A nanobody against a winged helix-turn-helix protein

The target was a winged helix-turn-helix domain-containing protein from Halalkalirubrum salinum: MASRPRSLADTGARDPDTATQQVFDALADTDSRLILGATETAMTAAEIAEACSIPLSTTYRKIDRLVETPLLEERTRFDADGDHCSEYVASVESLSIEFDTSGAAVELEMNGADSLAGLLGGPAAASAD

The starting nanobody was: QVQLVESGGGLVQAGASLRLSCAASGSDFDGDYVVMGWYRQAPGKQRELVAAIRISRGTTNYADSVKGRFTISRDRAKNMVYLQMNSLKPEDTAVYYCNFNEGSDDGTINSWGQGTQVTVSS

Modelled complex:
């Protein structure tokens, strides 16, 4: 019979899924918060980089992490010539955290009505690096 | 570190085409967040992005003023980036700089070429 005291703590820390941890990691990052604030309308990576004063390569790195969360949506836009580009828009208006006996639950208020219900653990927002 | 060698600039008349080339050496270009591209600076103006390409994915970005006229492309095997400039206008006159950028929280590589002059006469 295996002992699990560390595993229960690790499992408790990992009961928030990877998406939950990714949300908190992203919100801890100052550049990611600037990107979320700037993208009230859909923007290309270059437009985001300029608006936020972030190098384009860094912008891609932050965007890739954000689109793995429900916080930022990637949209494909094509013009009249059929060309495609990626644009990004923040998909949440607000976030709330509730604590209960089963752990922490984080609810995202999504643009367009649906809430993302789920168990998200971890501390409230922290400063970016 | 990363060295960039540009070529292809010159003097042309409006409506003509030019192709700029940028050879990169001195770094590993396989990273997922390597961006190369072209910026330009006209006299009395700030340097502005013209076109950029994310090397691993081929994702491109263009300034609105050049969309449909300029095309950025890459040759990963040769570590080359190209800017095909068609339908050139006098307002495209500037020094064009190749840029290599690889970002991380602590170790941003940001390298520039020497610049190549593009002059478009009316």
């Amino acid at each position: 019979m295996a002992s699990r005291p560390r595993s229960l703590a690790d499992t408790g820390a990992r009961d928030p899924d990877t998406a939950t941890q990714q949300v908190f990691d992203a919100l801890a990052d100052t550049d990611s918060r600037l990107i979320l604030g700037a993208t009230e309308t859909a923007m290309t990576a270059a437009e985001i980089a300029e608006a936020c004063s972030i190098p384009l390569s860094t912008t891609y790195r932050k965007i890739d992490r954000l689109v793995e969360t429900p916080l930022l949506e990637e949209r494909t836009r094509f013009d009249a010539d059929g060309d495609h580009c990626s644009e990004y828009v923040a998909s949440v208006e607000s976030l709330s955290i509730e604590f209960d006996t089963s752990g922490a639950a984080v609810e995202l208020e999504m643009n367009g009505a649906d809430s993302l219900a789920g168990l998200l653990g971890g501390p409230a927002a922290a400063s970016a690096d | 570190q990363v060295q960039l060698v540009e070529s292809g600039g010159g003097l042309v008349q409006a409506g003509a085409s030019l192709r700029l080339s940028c050879a990169a050496s001195g770094s590993d270009f396989d990273g997922d967040y390597v961006v190369m591209g072209w910026y330009r600076q006209a006299p009395g103006k700030q340097r502005e992005l013209v076109a950029a390409i994310r090397i691993s994915r081929g994702t491109t970005n263009y300034a609105d003023s050049v969309k449909g006229r300029f095309t950025i492309s890459r040759d990963r095997a040769k570590n080359m980036v190209y800017l095909q400039m068609n339908s050139l206008k006098p307002e495209d006159t500037a020094v064009y700089y190749c840029n290599f950028n690889e970002g991380s929280d602590d170790g941003t590589i940001n390298s520039w070429g020497q610049g190549t002059q593009v002059t478009v006469s009316s």

Numbering is sequential along each chain, not an antibody scheme. The site centred on the target helix carrying Leu56, Ser57, Thr58, Tyr60, Arg61 and Asp64, with Pro55, Thr44 to Ala46 and the Asp83 to Ser86 strand nearby. All structures and binding effects here were computed, not measured.

Each variant was made from the best design so far, called the reference, and compared with it. Replaced residues belong to the binder, and their partners to the target.

1. Arginine 57 to methionine in CDR2 accompanied glycine 103 to valine in CDR3. The arginine had grazed target Asp64, and the glycine backbone had hydrogen-bonded to target Ser57. The variant was expected to be a weaker binder. It could not be placed reliably, and neither replacement could be singled out.

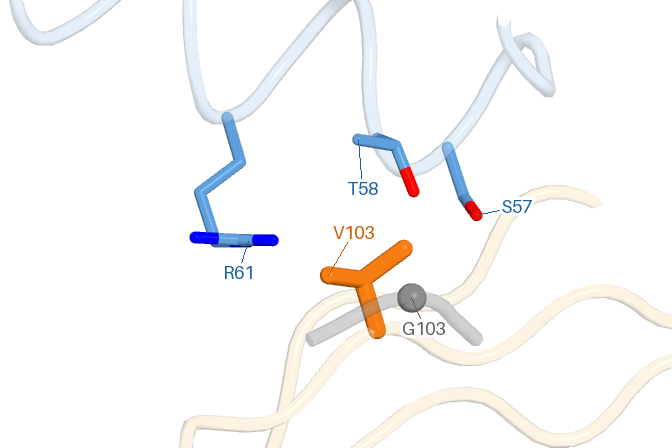
Glycine 103 to valine overlaid on the reference pose near target Ser57, Thr58 and Arg61, with the old residue gray, the new orange and the target blue. Here and below, any dashes link polar atoms that lie close in one sampled model; the text counts only contacts that most of the models share.

2. Alanine 52 to aspartate came with arginine 54 to lysine, both in CDR2. The alanine had brushed target Leu56; the arginine had rested on target Tyr60 and salt-bridged to Asp64. The pair was expected to hurt. No clear binding mode emerged; placing a charge beside leucine may have contributed.

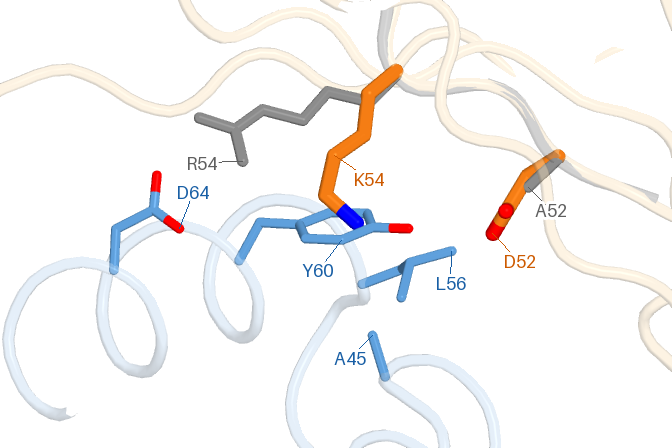
Alanine 52 to aspartate and arginine 54 to lysine, overlaid near target Leu56, Tyr60 and Asp64.

3. Asparagine 101 to glutamine lengthened a CDR3 residue that had hydrogen-bonded to the backbone and side chain of target Ser57. Expected to be a stronger binder, this variant became the reference. Glutamine kept those bonds and added one to the target Leu56 backbone, perhaps outweighing the loss of binder Asn61's bond to the target Ala46 backbone.

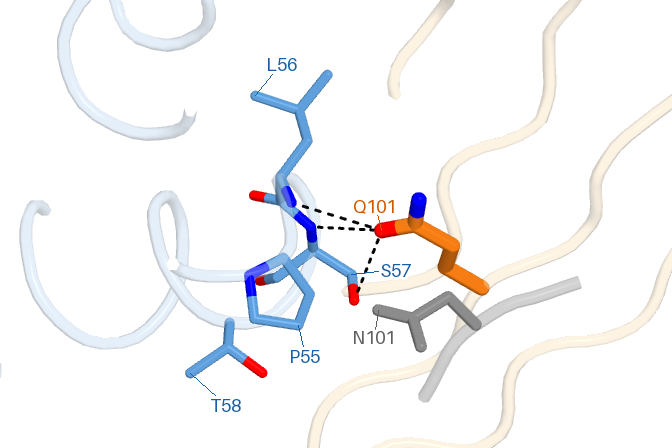
Asparagine 101 to glutamine beside target Leu56 and Ser57.

4. Tyrosine 33 to aspartate replaced a CDR1 residue that had lain against target Tyr60, Arg61 and Asp64, hydrogen-bonding to the last. Binding was far less likely, by the model. No dependable complex resulted, plausibly because the ring's packing was lost and one acid faced another.

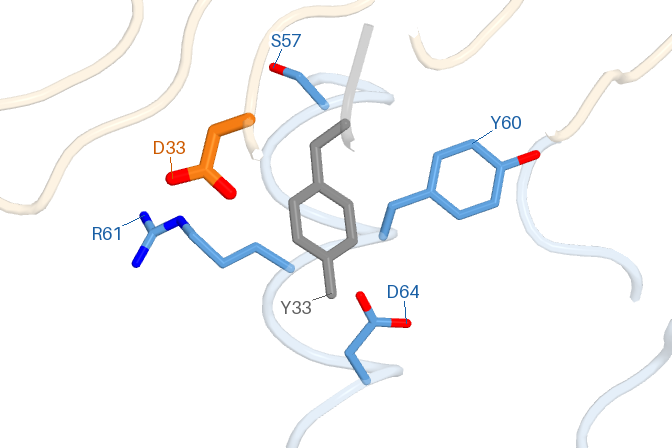
Tyrosine 33 to aspartate near target Tyr60, Arg61 and Asp64.

5. Aspartate 32 to methionine, arginine 54 to methionine and aspartate 105 to glutamate came together. Binder Asp32 had sat near like-charged target Asp64, Arg54 had engaged target Tyr60 and Asp64, and Asp105 had salt-bridged to target Arg61 and Arg65. Predicted binding hardly changed, so the reference stayed. Met32 made no lasting contact, Met54 kept only target Tyr60, and Glu105 only target Arg65. A new salt bridge from binder Arg57 to target Asp64 may have compensated.

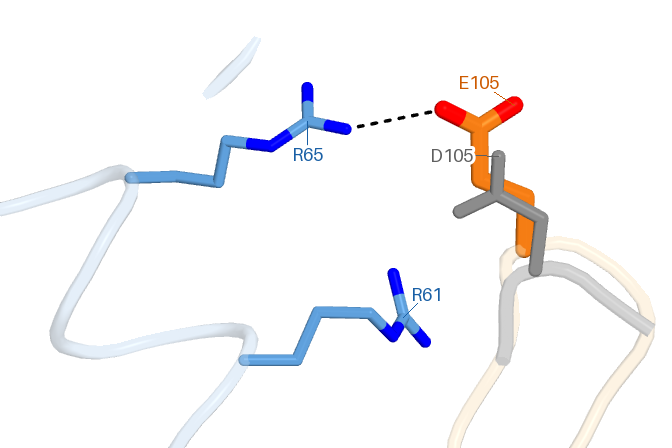
Aspartate 105 to glutamate with target Arg61 and Arg65.

6. Glycine 103 to leucine added bulk where the backbone had bonded to target Ser57. This was expected to hurt greatly. The binder's position became uncertain, suggesting that this loop, as it stood, could not accommodate leucine against the helix.

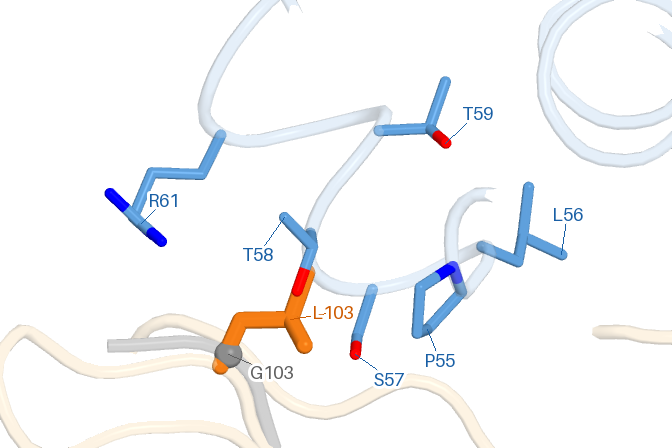
Glycine 103 to leucine, overlaid near target Ser57, Thr58 and Arg61.

7. Serine 104 to aspartate altered a CDR3 residue whose backbone had hydrogen-bonded to target Arg61. The variant was expected to bind about as well and was not retained. That bond, needing no particular side chain, persisted. Binder Thr59 met target Tyr60 and binder Asn61 regained its bond to target Ala46, without evident benefit.

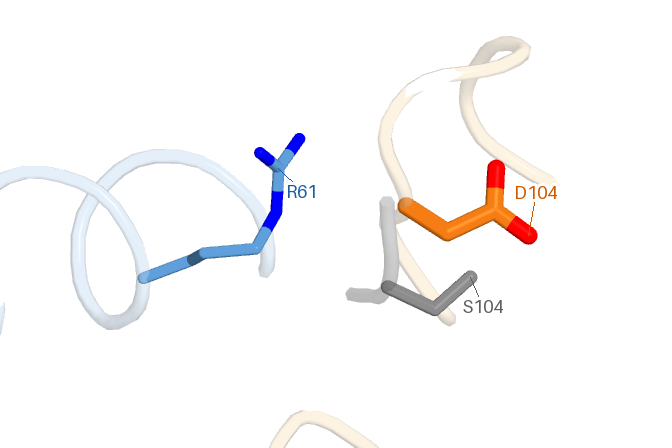
Serine 104 to aspartate beside target Arg61.

8. Tyrosine 33 to lysine removed the ring that had contacted target Tyr60, Arg61 and Asp64. A much weaker binder was expected, and no settled arrangement was found. With both charges faring badly here, the tyrosine's broad surface and hydroxyl probably mattered more than charge pairing.

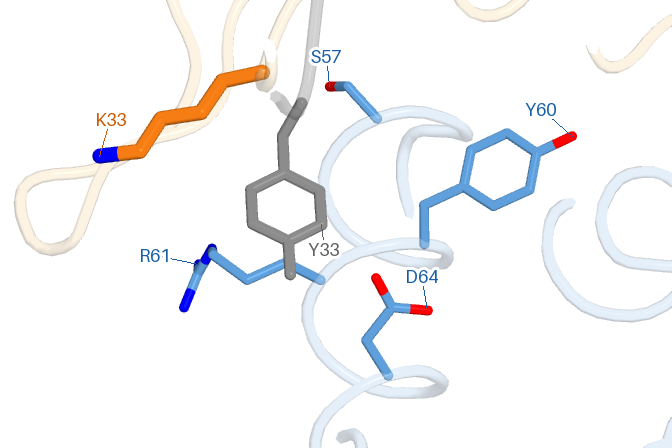
Tyrosine 33 to lysine, overlaid near target Tyr60, Arg61 and Asp64.

9. Threonine 60 to leucine, aspartate 106 to serine and threonine 108 to glutamate were combined. Only Thr108 had made steady contact, touching target Pro55 and hydrogen-bonding to Thr58. The variant was more likely to bind, by the model, and all three were carried forward. Leu60 lay against target Asp83, Ser106 stayed free, and Glu108 kept its predecessor's contacts. Binder Thr59 met target Tyr60 and hydrogen-bonded to His84, while binder Asn61 bonded again to target Ala46. Broader CDR2 contact may explain the gain, though no replacement was isolated.

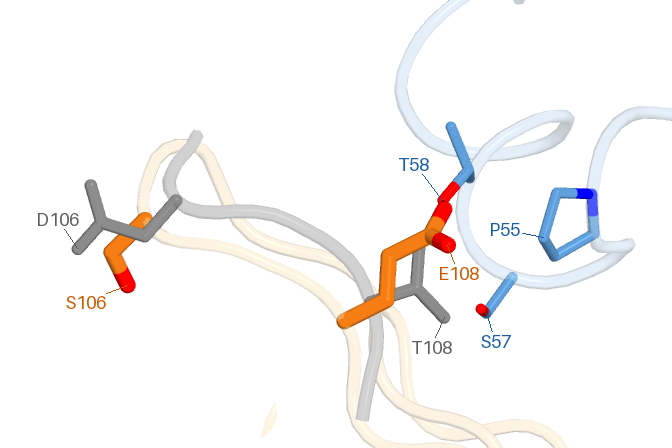
Threonine 108 to glutamate and aspartate 106 to serine near target Pro55 and Thr58.

10. Glutamine 101 to aspartate, glycine 103 to proline and glutamate 108 to threonine changed residues that together had gripped target Pro55 through Thr58. The set was expected to hurt severely. No reliable complex was obtained; proline, being rigid and lacking a backbone NH, was one possible cause.

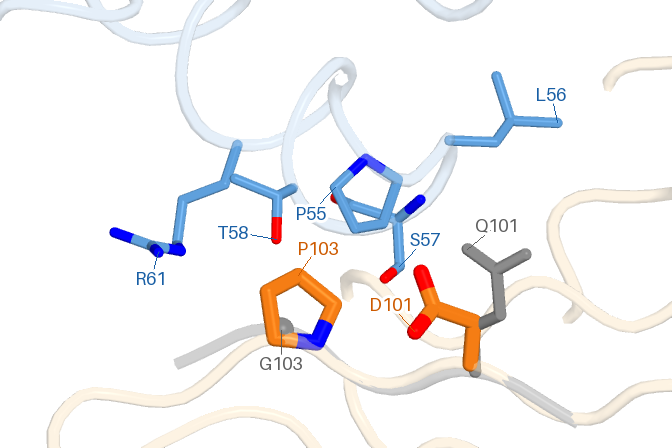
Glutamine 101 to aspartate and glycine 103 to proline, overlaid near target Pro55 through Thr58.

11. Glutamine 101 to aspartate alone replaced the amide bonded to target Leu56 and Ser57. Expected binding was essentially unchanged, and glutamine stayed. Aspartate lost the bond to target Leu56 but kept those to Ser57 and nestled against it, apparently an even trade.

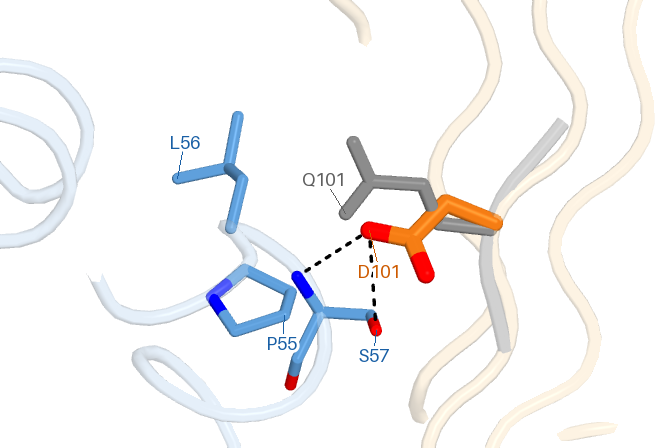
Glutamine 101 to aspartate beside target Leu56 and Ser57.

12. Glycine 103 to valine alone put a branched side chain where the backbone had bonded to target Ser57. The model made this variant far less likely to bind and could not position it convincingly. As with leucine, crowding in the Gln101-bearing loop was plausible.

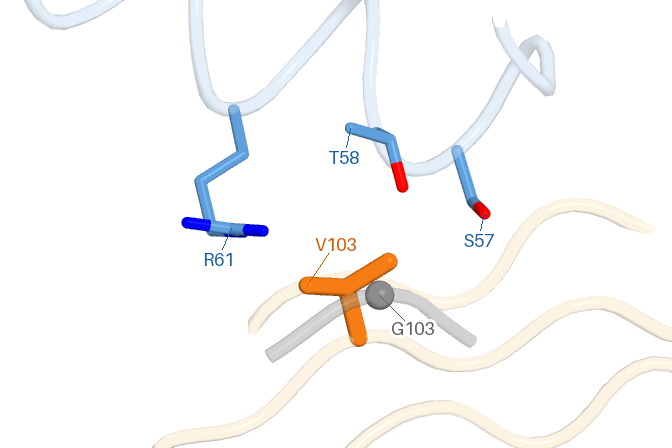
Glycine 103 to valine, overlaid near target Ser57, Thr58 and Arg61.

13. Aspartate 32 to glycine joined serine 104 to alanine. The aspartate had lain near target Asp64, and the serine backbone had bonded to target Arg61. A far weaker binder was expected, with no well-defined complex. The earlier contacts did not explain this loss.

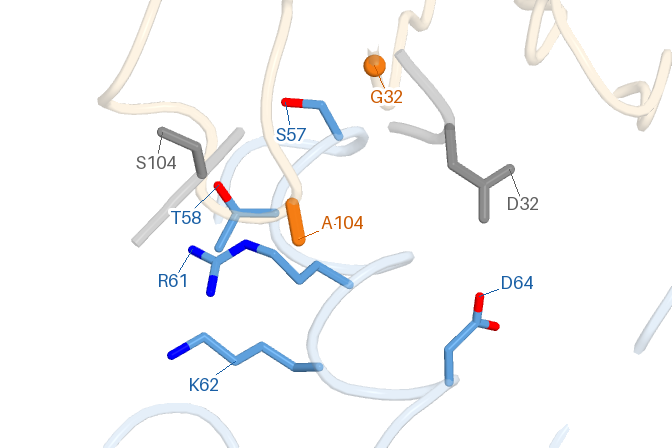
Aspartate 32 to glycine and serine 104 to alanine near target Arg61 and Asp64.

14. Glutamine 101 to aspartate was paired with glycine 103 to valine. Both old residues had bonded to target Ser57, and the glutamine also to Leu56. Together the replacements were expected to help, and the variant became the reference. Asp101 bonded to both target residues, while Val103 kept the backbone bond and fitted against target Ser57, Thr58 and Arg61. Since aspartate alone had been neutral and valine alone very harmful, the shorter residue at 101 may have let the loop accommodate valine.

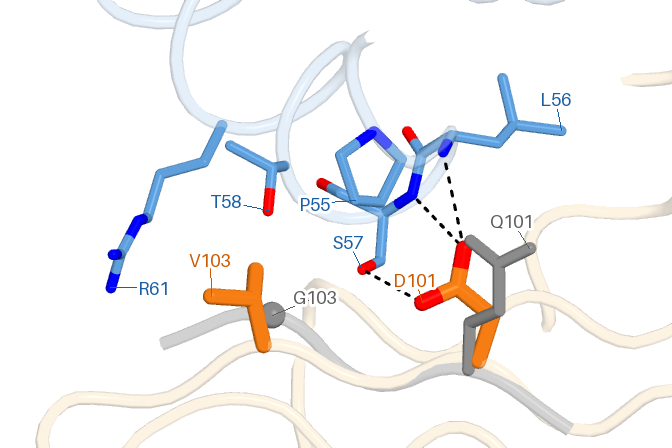
Glutamine 101 to aspartate and glycine 103 to valine near target Leu56, Ser57, Thr58 and Arg61.

15. Asparagine 61 to tyrosine came with glutamate 102 to glutamine and serine 104 to aspartate. The asparagine had hydrogen-bonded to target Tyr60 and the Ala46 backbone; the others had only skimmed target Ser57 and Arg61, respectively. Binding was less likely, by the model. Tyr61 touched target Thr44 and Ala46 but made neither bond, and binder Val103 lost its bond to target Ser57. The added packing probably did not repay these losses.

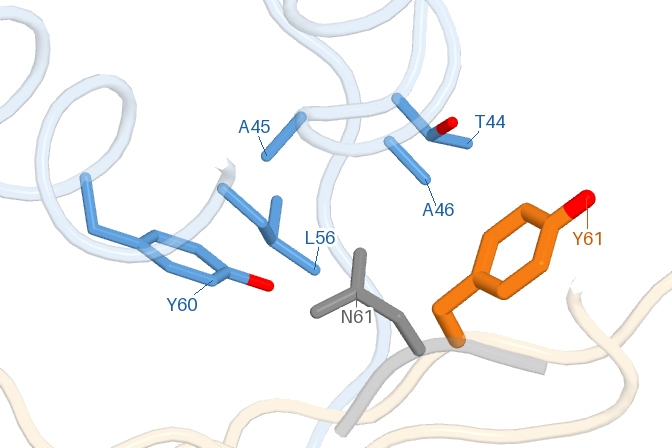
Asparagine 61 to tyrosine near target Thr44, Ala46 and Tyr60.

16. Leucine 60 to arginine, aspartate 101 to asparagine and glutamate 108 to aspartate were made together. The leucine had touched target Asp83, the aspartate target Leu56 and Ser57, and the glutamate target Pro55 and Thr58. The variant was expected to be a much weaker binder. Without a trustworthy structure, the loss could not be apportioned.

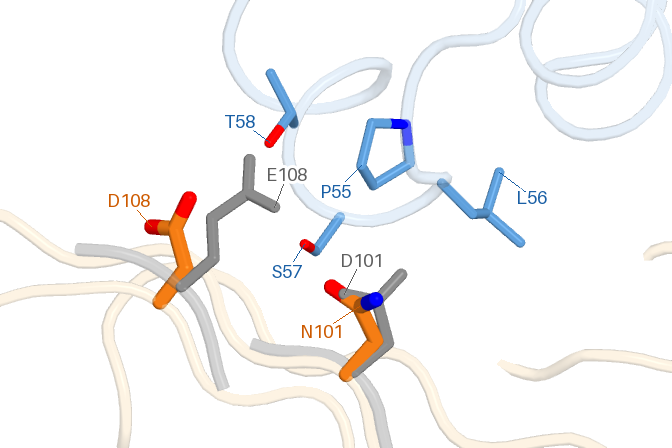
Aspartate 101 to asparagine and glutamate 108 to aspartate, overlaid near target Pro55 through Thr58.

17. Tyrosine 33 to valine accompanied arginine 54 to leucine and glutamate 102 to asparagine. The tyrosine and arginine had both engaged target Tyr60 and Asp64, while the glutamate had scarcely reached target Ser57. The combination was expected to hurt badly, and its placement was unresolved. Earlier replacements at 33 made the missing tyrosine a likely contributor.

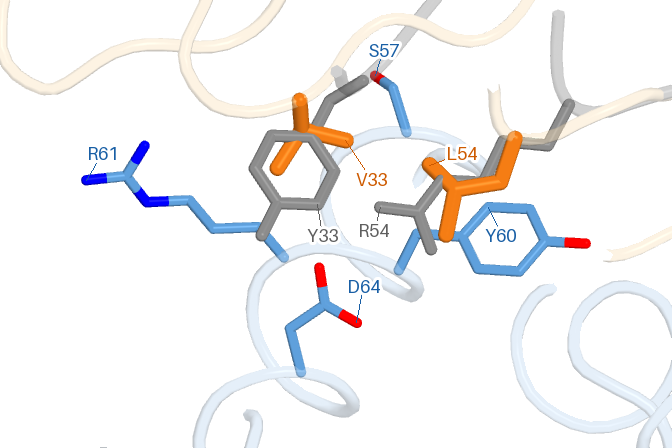
Tyrosine 33 to valine and arginine 54 to leucine near target Tyr60, Arg61 and Asp64.

18. Arginine 54 to leucine alone changed a residue that had rested on target Tyr60 and salt-bridged to Asp64. Predicted binding was about the same, and the reference stood. Leucine kept the ring contact without the bridge, suggesting that the charge was dispensable and that this replacement alone did not explain the preceding loss.

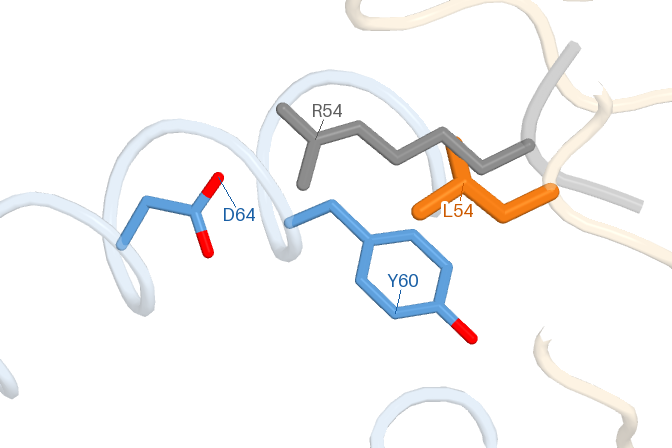
Arginine 54 to leucine beside target Tyr60 and Asp64.

The best design was variant 14: QVQLVESGGGLVQAGASLRLSCAASGSDFDGDYVVMGWYRQAPGKQRELVAAIRISRGTLNYADSVKGRFTISRDRAKNMVYLQMNSLKPEDTAVYYCNFDEVSDSGEINSWGQGTQVTVSS

It differed from the start by Leu60, Asp101, Val103, Ser106 and Glu108. It was expected to be a far stronger binder, and its interface was modelled with confidence.

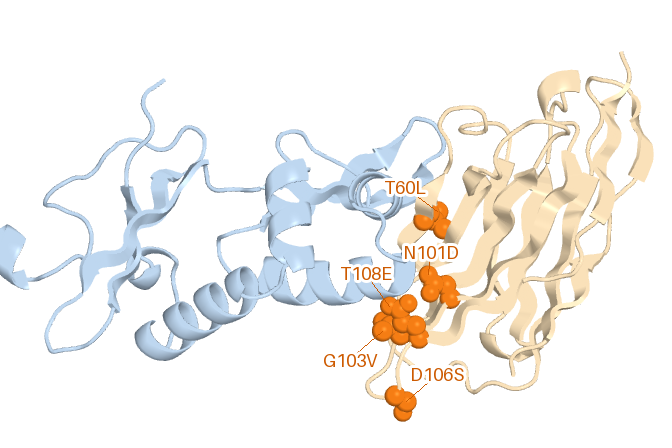
The final complex, with the target pale blue, the binder pale orange and side chains differing from the start as orange spheres.

The predictions favored a binder that covered target Tyr60 and offered hydrogen bonds to target Leu56, Ser57 and Thr58. Around the target tyrosine, this meant binder Tyr33, supported by Val35, and a residue at 54 with enough hydrocarbon to meet the ring: arginine, leucine or, among other changes, methionine. In CDR3, it meant a hydrogen-bond acceptor at 101, best of all aspartate paired with Val103, and a polar side chain at 108 reaching target Thr58. Binder Thr59, Leu60 and the small amide Asn61 extended contact to target His84, Asp83 and Ala46. The predictions disfavored charged replacements for Tyr33, bulk at 103 without Asp101, and the combinations containing Pro103, Asp52, Gly32 or Tyr61.